# Design review: a minibinder against TsaE

The target was the tRNA threonylcarbamoyladenosine biosynthesis protein TsaE from Bacteroidota.

Target sequence: MMIVFRTSHLGELDHTASLMLSAFPNHRIFAVEGPIGSGKTTLIKAFCQTLQIYDKVSSPTFSIINVYESPQGLVYHFDLYRLNDMAEFIATGAMEHLESGAYCFIEWPNKALEILPHETIIIKINVEDDGARIYEMEPLPERTHKLR

Starting binder sequence: GKLSEEMKKELRDAYNEFMVALDHFAEAIENVILQGVPFKKAKSKEEFDKVVKEYADILAQLLDDLEEEYENFKKNRAILKKVLKKAIKEAQ

In silico complex, binder last:
């Protein structure tokens, strides 16, 4: 099931992000795709605002993973752009975080799609000609016989 | 010549850091542009004054973010250029 949200300017984003999380109340893993400059980190900051995270939210650097505290527990923020291979991803302990039941927000998920849990929500950010952002949200497609 | 494995890794790392910096800088630019939409749509002095009152603080923060990301972009571009020159020399 695909759910679509739209912002015409940045002032709408905090409210929209709240609605996006509320649309998937039983999901915890959100993987954000979009072109360069589309607003991936900005959206994750808005999700963190909704979760009452008071830490400074920024994309992870060399660690690949940032950890934040919220009233609901730990929140994990991944940026997989720097990831060289899947062995490196596994070595970070990422699978334990993804399986923990905590909120996980993932930038640049393409390198890890095959191992993301089935219940992951994919968010695709599209930028329209007038600068509006379209956020298309849907569950990760079911994997068939084996990962390919 | 050919590149050593160490040089290949150094180039890959510098390129990845540059691309992350570019992504963040481009996002900061787009945030300023996106926040400009209400200012662009205001057609009267009254509408414009309302937009300023509602969004001036947001825009000011976005301009500070843009400056920070621009500096980070310049830093990482310079590093990548230096590593590229080093790699070109080694390959000759």
């Amino acid at each position: 099931m695909m759910i679509v949200f739209r912002t015409s300017h940045l002032g709408e984003l905090d409210h929209t992000a709240s609605l996006m999380l509320s649309a998937f109340p039983n999901h915890r893993i959100f993987a954000v795709e979009g072109p360069i400059g589309s607003g991936k980190t900005t959206l994750i900051k808005a999700f963190c605002q909704t979760l009452q995270i008071y830490d400074k939210v920024s994309s992870p650097t060399f660690s690949i993973i940032n950890v934040y505290e919220s009233p609901q527990g730990l929140v994990y923020h991944f940026d997989l752009y720097r990831l060289n291979d899947m062995a490196e991803f596994i070595a970070t302990g990422a699978m334990e975080h993804l399986e923990s039941g905590a909120y996980c927000f993932i930038e640049w998920p393409n390198k890890a799609l095959e191992i993301l849990p089935h219940e992951t929500i994919i968010i695709k950010i599209n930028v329209e000609d007038d600068g509006a952002r379209i956020y298309e949200m849907e569950p990760l497609p079911e994997r068939t016989h084996k990962l390919r | 010549g050919k590149l050593s494995e160490e040089m290949k890794k150094e180039l890959r790392d510098a390129y990845n850091e540059f691309m992350v910096a570019l992504d963040h800088f481009a996002e900061a630019i787009e945030n300023v542009i996106l926040q400009g939409v209400p200012f662009k749509k205001a057609k009267s002095k009254e509408e414009f004054d309302k937009v300023v009152k509602e969004y001036a603080d947001i825009l000011a923060q976005l301009l500070d973010d843009l400056e920070e990301e621009y500096e980070n972009f310049k830093k990482n571009r310079a590093i990548l250029k230096k590593v590229l020159k080093k790699a070109i020399k080694e390959a000759q």

The structures and binding effects described here, however plausible, were computed rather than measured.

## L34I and Q35N

The L34I/Q35N variant underperformed the starting design in predicted binding. On the binder's first helix, L34 had rested against target H9 and L10, while Q35 had hydrogen-bonded to the backbone of target G11. The variant could not be placed reliably, so its contacts offered no explanation. The starting sequence remained the working design.

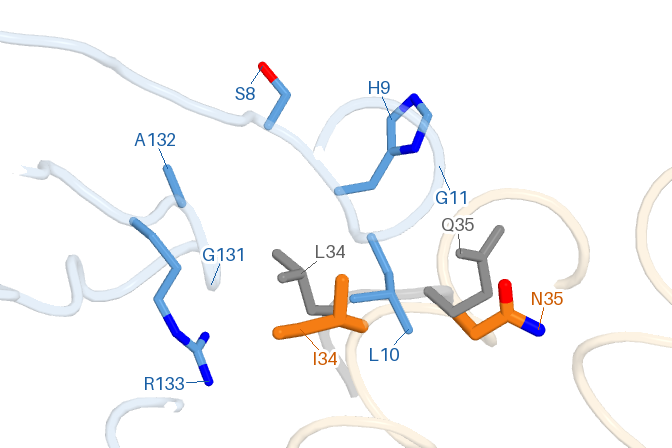
L34I and Q35N near target H9, L10 and G11, with old side chains in gray, new ones in orange and target residues in blue. Dashes in these pictures mark polar contacts in a single prediction; a bond that most other predictions lack is treated as absent in the text.

## A26S, V37A and E68A

Predicted binding strength for A26S/V37A/E68A was lower than for the working design. The original residues had made only glancing contact: A26 with target I36 and G37, V37 with target S8 and H9, and second-helix E68 with target K56. No dependable complex emerged, leaving the cause unresolved.

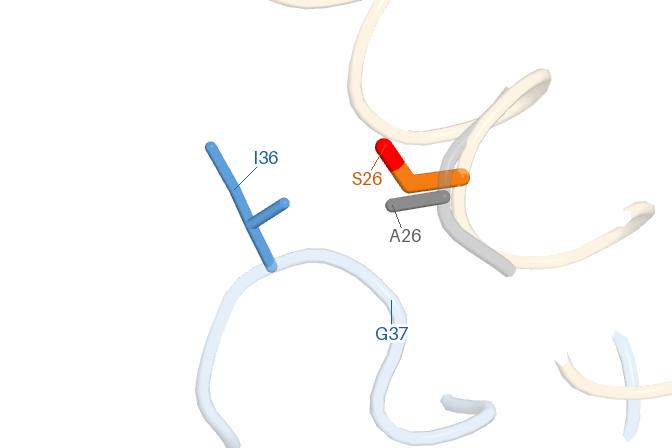
A26S beside target I36 and G37.

## E17A and E30D

The computed verdict on E17A/E30D was reduced binding. Binder E17 had lain against target F62 and formed a salt bridge with target R82, while binder E30 had paired with target R133. Removing one carboxylate and shortening the reach of the other may have disrupted these pairings, but the variant's placement was too uncertain to tell.

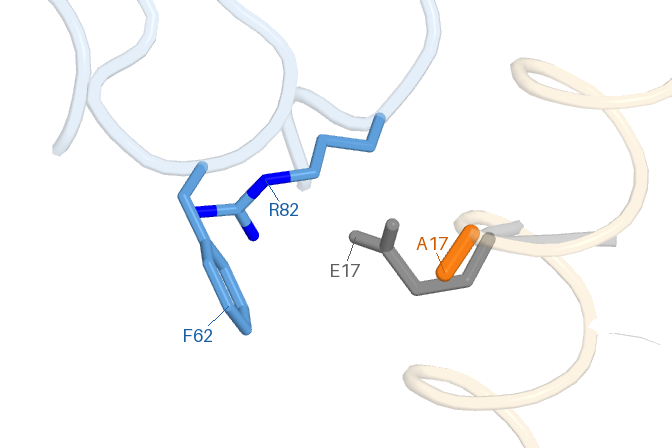
E17A beside target F62 and R82.

## E30N and L34M

With E30N and L34M, predicted target binding was enhanced. Binder N30 gave up the salt bridge to target R133 and hydrogen-bonded to the backbone of target G37. The flexible M34 kept leucine's contacts with target H9 and L10 and also reached T7, S8 and R133. Either replacement could have outweighed the loss of binder E27's bond to the target T41 backbone. Both entered the working design.

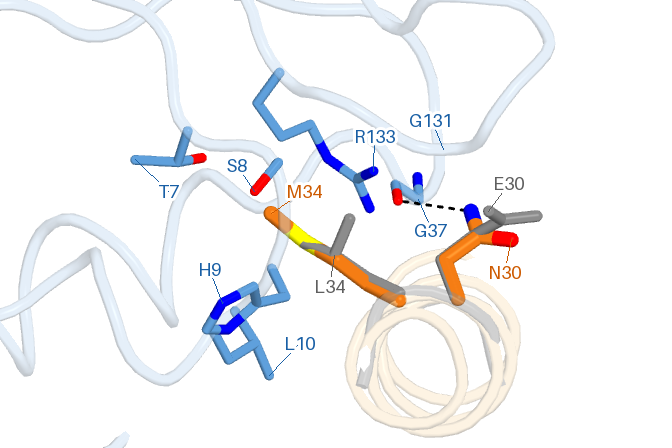
E30N and L34M among target T7, S8, H9, L10, G37 and R133.

## V20G, A26G and E27Q

The V20G/A26G/E27Q variant fell far short of the working design in predicted binding. Binder V20 had contacted target Y81 and R82, A26 had grazed target I36 and G37, and E27 had hydrogen-bonded to target T42. There was no trustworthy new pose. Glycines remove packing surface and tend to loosen a helix, while glutamine lacks glutamate's charge, so several causes were plausible.

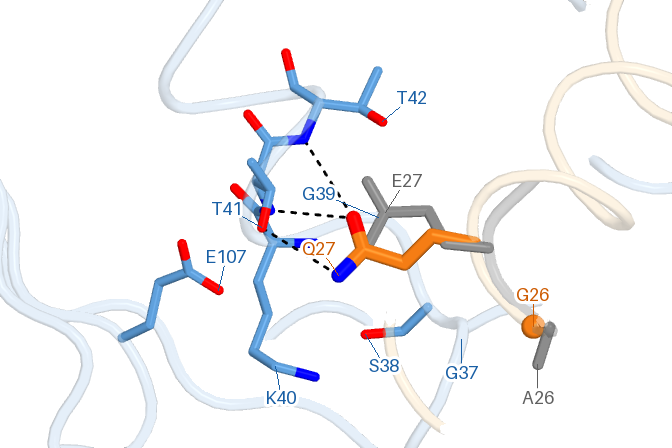
E27Q and A26G beside the target stretch from G37 to T42.

## N16D and D23E

Modelled binding for N16D/D23E was weaker than for the working design. Binder D16 left target Y81 for F62 and a salt bridge with R82. Binder E23 kept the links to target G37 and K40 and no longer sat near the like-charged E107, but lost contact with W108. Binder H24 also lost its hydrogen bond to target S59. Better charge pairing apparently did not make up for the altered fit.

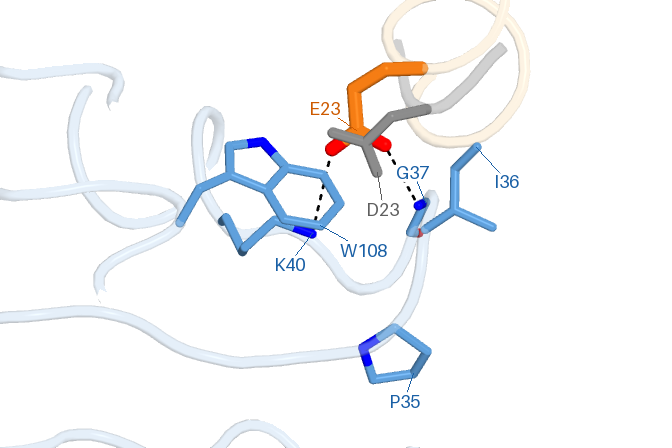
D23E among target I36, G37, K40 and W108.

## V20W and A60E

The prediction for V20W/A60E was improved binding. Like valine, binder W20 lay against target Y81 and R82, but it also reached S59 and hydrogen-bonded to D79, as an indole NH can. Binder N16, E27 and E68 gained polar links to target Y81, T41 and K56, respectively, although binder M19 left Y81. Position 60, on the second helix, had no lasting target contact before or after, making tryptophan the likelier contributor. Both replacements were carried forward.

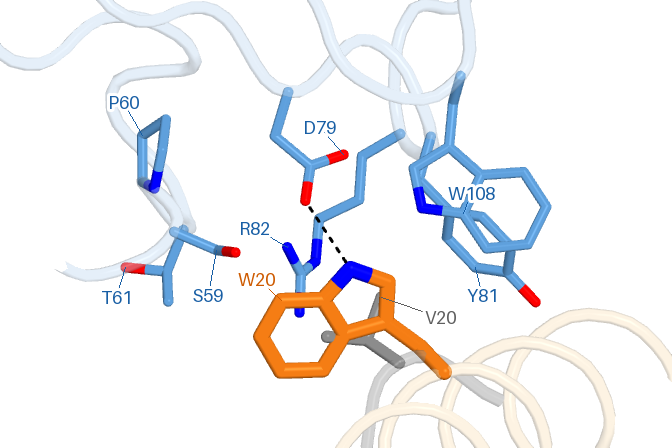
V20W among target S59, D79, Y81 and R82.

## N16I and W20V

With N16I and W20V, predicted target binding was diminished. Returning to valine removed the contact with target S59 and the hydrogen bond to D79. Binder I16 leaned on target Y81 and R82 but lacked N16's backbone hydrogen bond to Y81. The result supported tryptophan at position 20, though the accompanying replacement prevented a clean test.

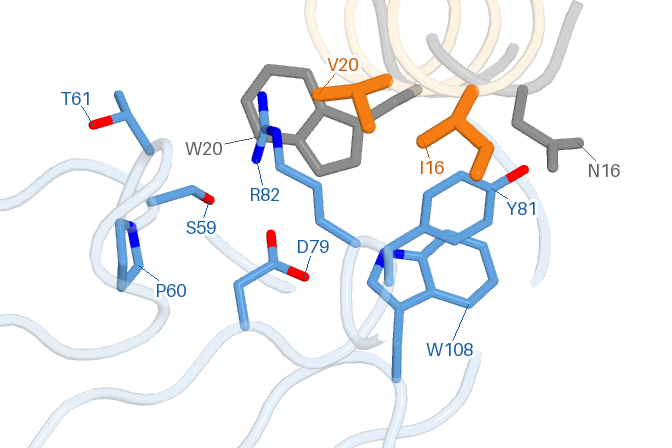
W20V and N16I near target S59, D79, Y81 and R82.

## A26I and Q35M

The A26I/Q35M variant outperformed the working design in computed binding. Binder I26 settled against target I36 and G37, which alanine had only brushed. Binder Q35 had by then only a faint contact with target L10, whereas M35 lay against both L10 and G11. The nonpolar side chains probably filled underused space, and both joined the working design.

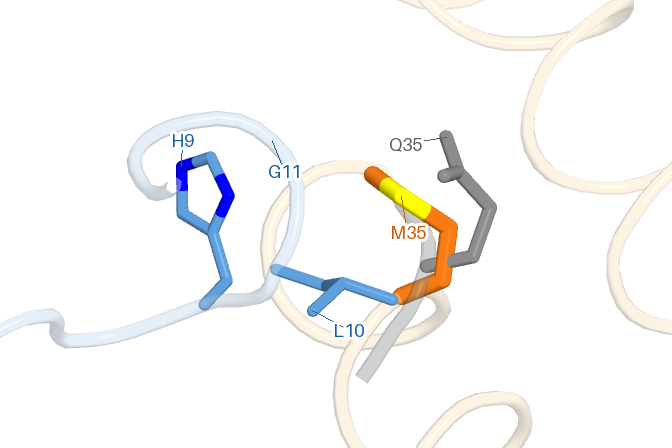
Q35M beside target H9, L10 and G11.

## L22Y, N31D and M34A

Predicted binding strength for L22Y/N31D/M34A was higher than for the working design. Binder D31 kept asparagine's contact with target L10 and hydrogen bond to T42, and added a salt bridge to R133. The backbone of binder N30 also bonded to that arginine. Binder Y22 contacted target I36 as leucine had, while A34 only skimmed target G131, where M34 had come to rest. The new charge pair was a plausible source of the gain, but was not isolated. All three replacements were kept.

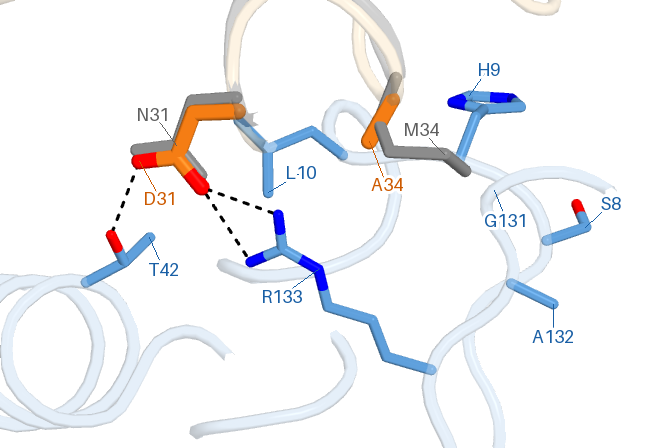
M34A and N31D near target H9, L10, T42, G131 and R133.

## Y55D and D65F

The computed verdict on Y55D/D65F was greatly reduced binding. On the binder's second helix, Y55 had covered target H9 and G11, and D65 had lightly touched target K45. Losing the aromatic surface could have been costly, but the variant gave no reliable complex in which to check this.

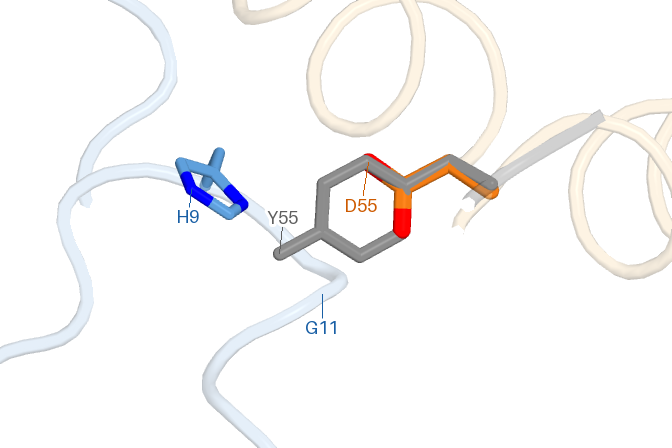
Y55D near target H9 and G11, with the variant laid onto the working design's pose.

## N16T and E17T

With N16T and E17T, modelled target binding was diminished. Binder T16 touched target Y81 and R82 but lost the backbone hydrogen bond to Y81. The short, neutral T17 could not reproduce E17's salt bridge with target R82. Either loss may have mattered, as may threonine's modest preference for helices.

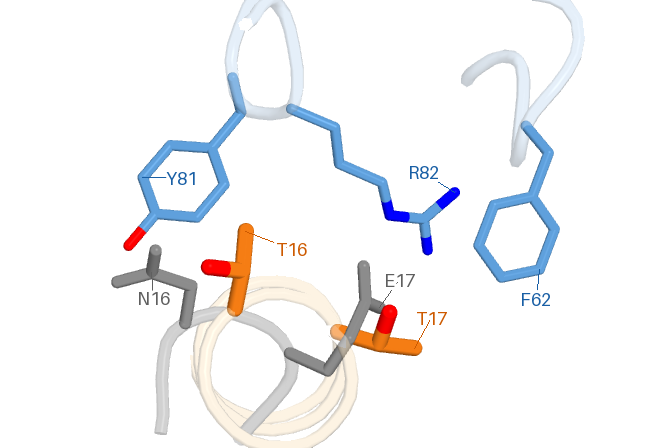
N16T and E17T beside target F62, Y81 and R82.

## E17L and Y55I

The E17L/Y55I variant underperformed the working design by a wide margin in predicted binding. Leucine forfeited the salt bridge to target R82, and isoleucine made no persistent contact where tyrosine had met target H9 and G11. Binder W20 also lost touch with R82, and binder N16 and N30 lost backbone hydrogen bonds to target Y81 and R133. Aliphatic side chains seemed poor substitutes at one or both sites.

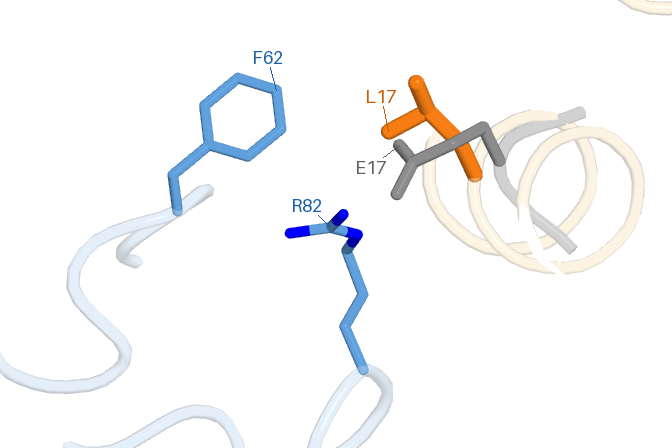
E17L beside target F62 and R82.

## E27N and P38A

Expected binding strength for E27N/P38A was far lower than for the working design. Binder E27 had hydrogen-bonded to the backbone of target K40, T41 and T42 and to the T42 side chain, while P38 had rested on target H9. A run of backbone NH groups suits a carboxylate, and asparagine is both shorter and neutral. That explanation remained tentative because the variant could not be positioned with confidence.

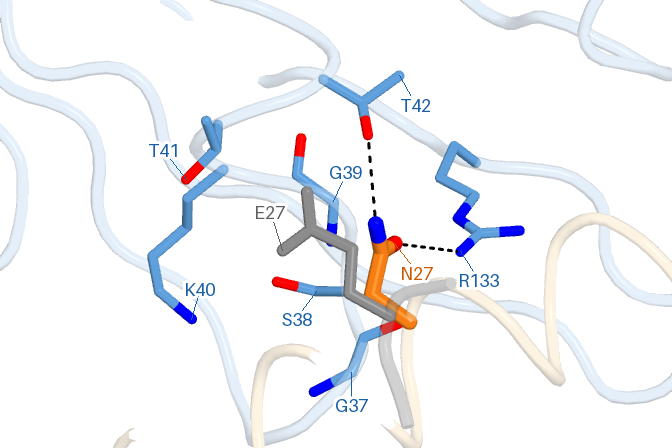
E27N beside target G37, G39, K40, T41 and T42.

## E17Q, E27D and D65V

The prediction for E17Q/E27D/D65V was sharply reduced binding. E17Q removed the charge that had paired with target R82, and D65V altered a marginal contact with target K45. Binder D27 remained acidic but may have been too short to reach the target backbone from K40 to T42. No credible pose was obtained, and the effects could not be separated.

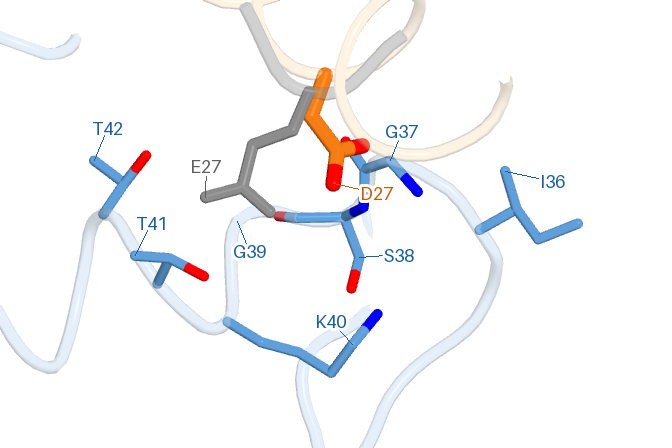
E27D near target K40, T41 and T42, with the variant superimposed on the working design's pose.

## Y22M and D31N

With Y22M and D31N, predicted target binding was greatly diminished. Binder M22 scarcely reached target I36, against which tyrosine had rested. Binder N31 still met target L10 and T42 but lost the salt bridge to R133. Binder N30's backbone bond to R133 and E27's bond to the target K40 backbone also disappeared. Both the charge at 31 and the ring at 22 may have helped seat the helix.

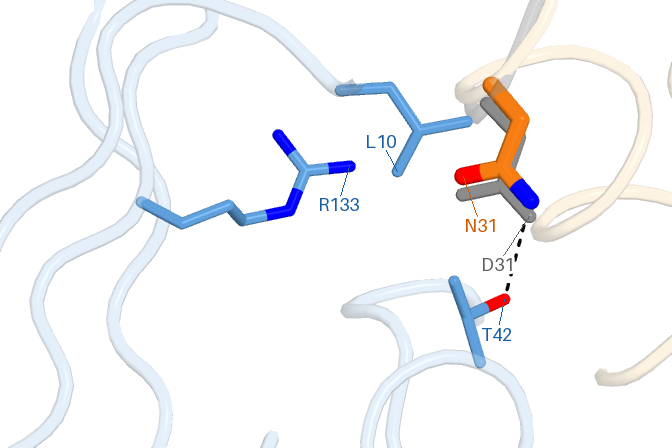
D31N among target L10, T42 and R133.

## N16Y, Y22M and D31N

The N16Y/Y22M/D31N variant trailed far behind the working design in computed binding. Binder Y16 preserved asparagine's interactions with target Y81, while M22 again made little contact with target I36. This time binder N31 hydrogen-bonded to target R133 in place of the salt bridge. Neither that neutral bond nor the added tyrosine appeared able to offset the losses.

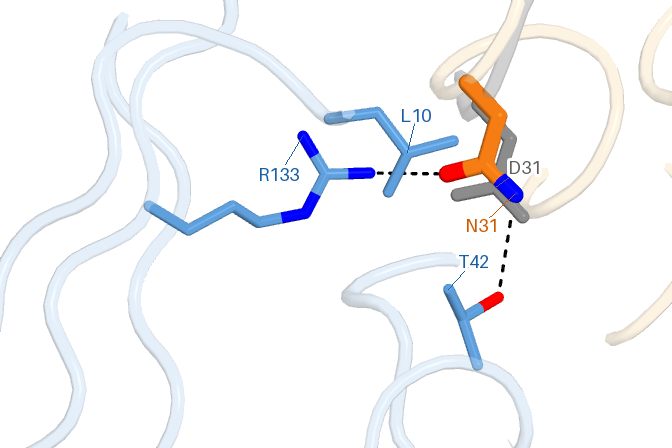
D31N in this variant, with target L10, T42 and R133.

## I26N and E27Q

Predicted binding strength for I26N/E27Q was lower than for the working design. Binder N26 retained contact with target I36 but not G37. Binder Q27 still bonded to the backbone of target K40 and T41 but lost its hydrogen bonds to T42, and binder H24 lost its bond to target T41. Glutamine seemed to supply glutamate's reach with only part of its bonding, though poorer packing at 26 could also have contributed.

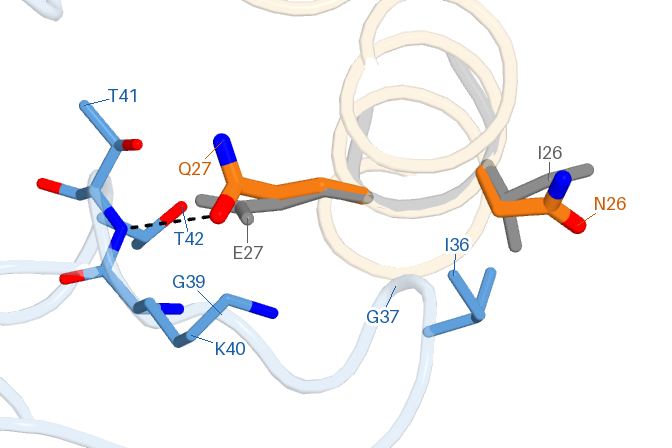
E27Q and I26N near target I36, G37, K40, T41 and T42.

## The final design

The best design overall carried V20W, L22Y, A26I, E30N, N31D, L34A, Q35M and A60E relative to the start. Its predicted binding was far better than the starting design's, and its interface was modelled with confidence.

Final binder sequence: GKLSEEMKKELRDAYNEFMWAYDHFIEAINDVIAMGVPFKKAKSKEEFDKVVKEYADILEQLLDDLEEEYENFKKNRAILKKVLKKAIKEAQ

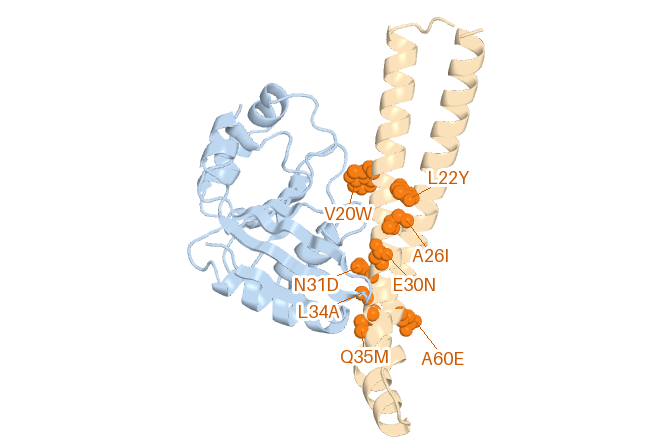
The whole final complex, with the target in pale blue, the binder in pale orange and side chains that differ from the start as orange spheres.

## What TsaE wanted from a binder

The predictions favored a first helix that presented acidic side chains to the target's backbone NH groups and basic residues. Binder E27 engaged target K40 through T42, while binder E17, D23 and D31 paired with target R82, K40 and R133, respectively. Neutral polar residues supplemented them: binder N16 at target Y81, H24 at target T41 and S59, and N30 at target G37 and R133.

Around these, the predictions favored substantial packing surfaces. Binder W20 combined a broad ring against target Y81 and R82 with a hydrogen bond to D79. Binder Y22 and I26 covered target I36, while M35, P38 and second-helix Y55 met the target patch from H9 to G11. Alanine was tolerated at binder position 34 in this setting, and E60 had no evident interface role.

The predictions disfavored variants that shortened or neutralized E27, removed the charge at 17 or 31, lengthened D23, or gave up the aromatic rings at 20, 22 or 55. Because every variant combined replacements, these preferences were inferred from contacts and recurring outcomes, and were best supported at binder positions 17 and 27, where several different replacements all accompanied weaker predicted binding.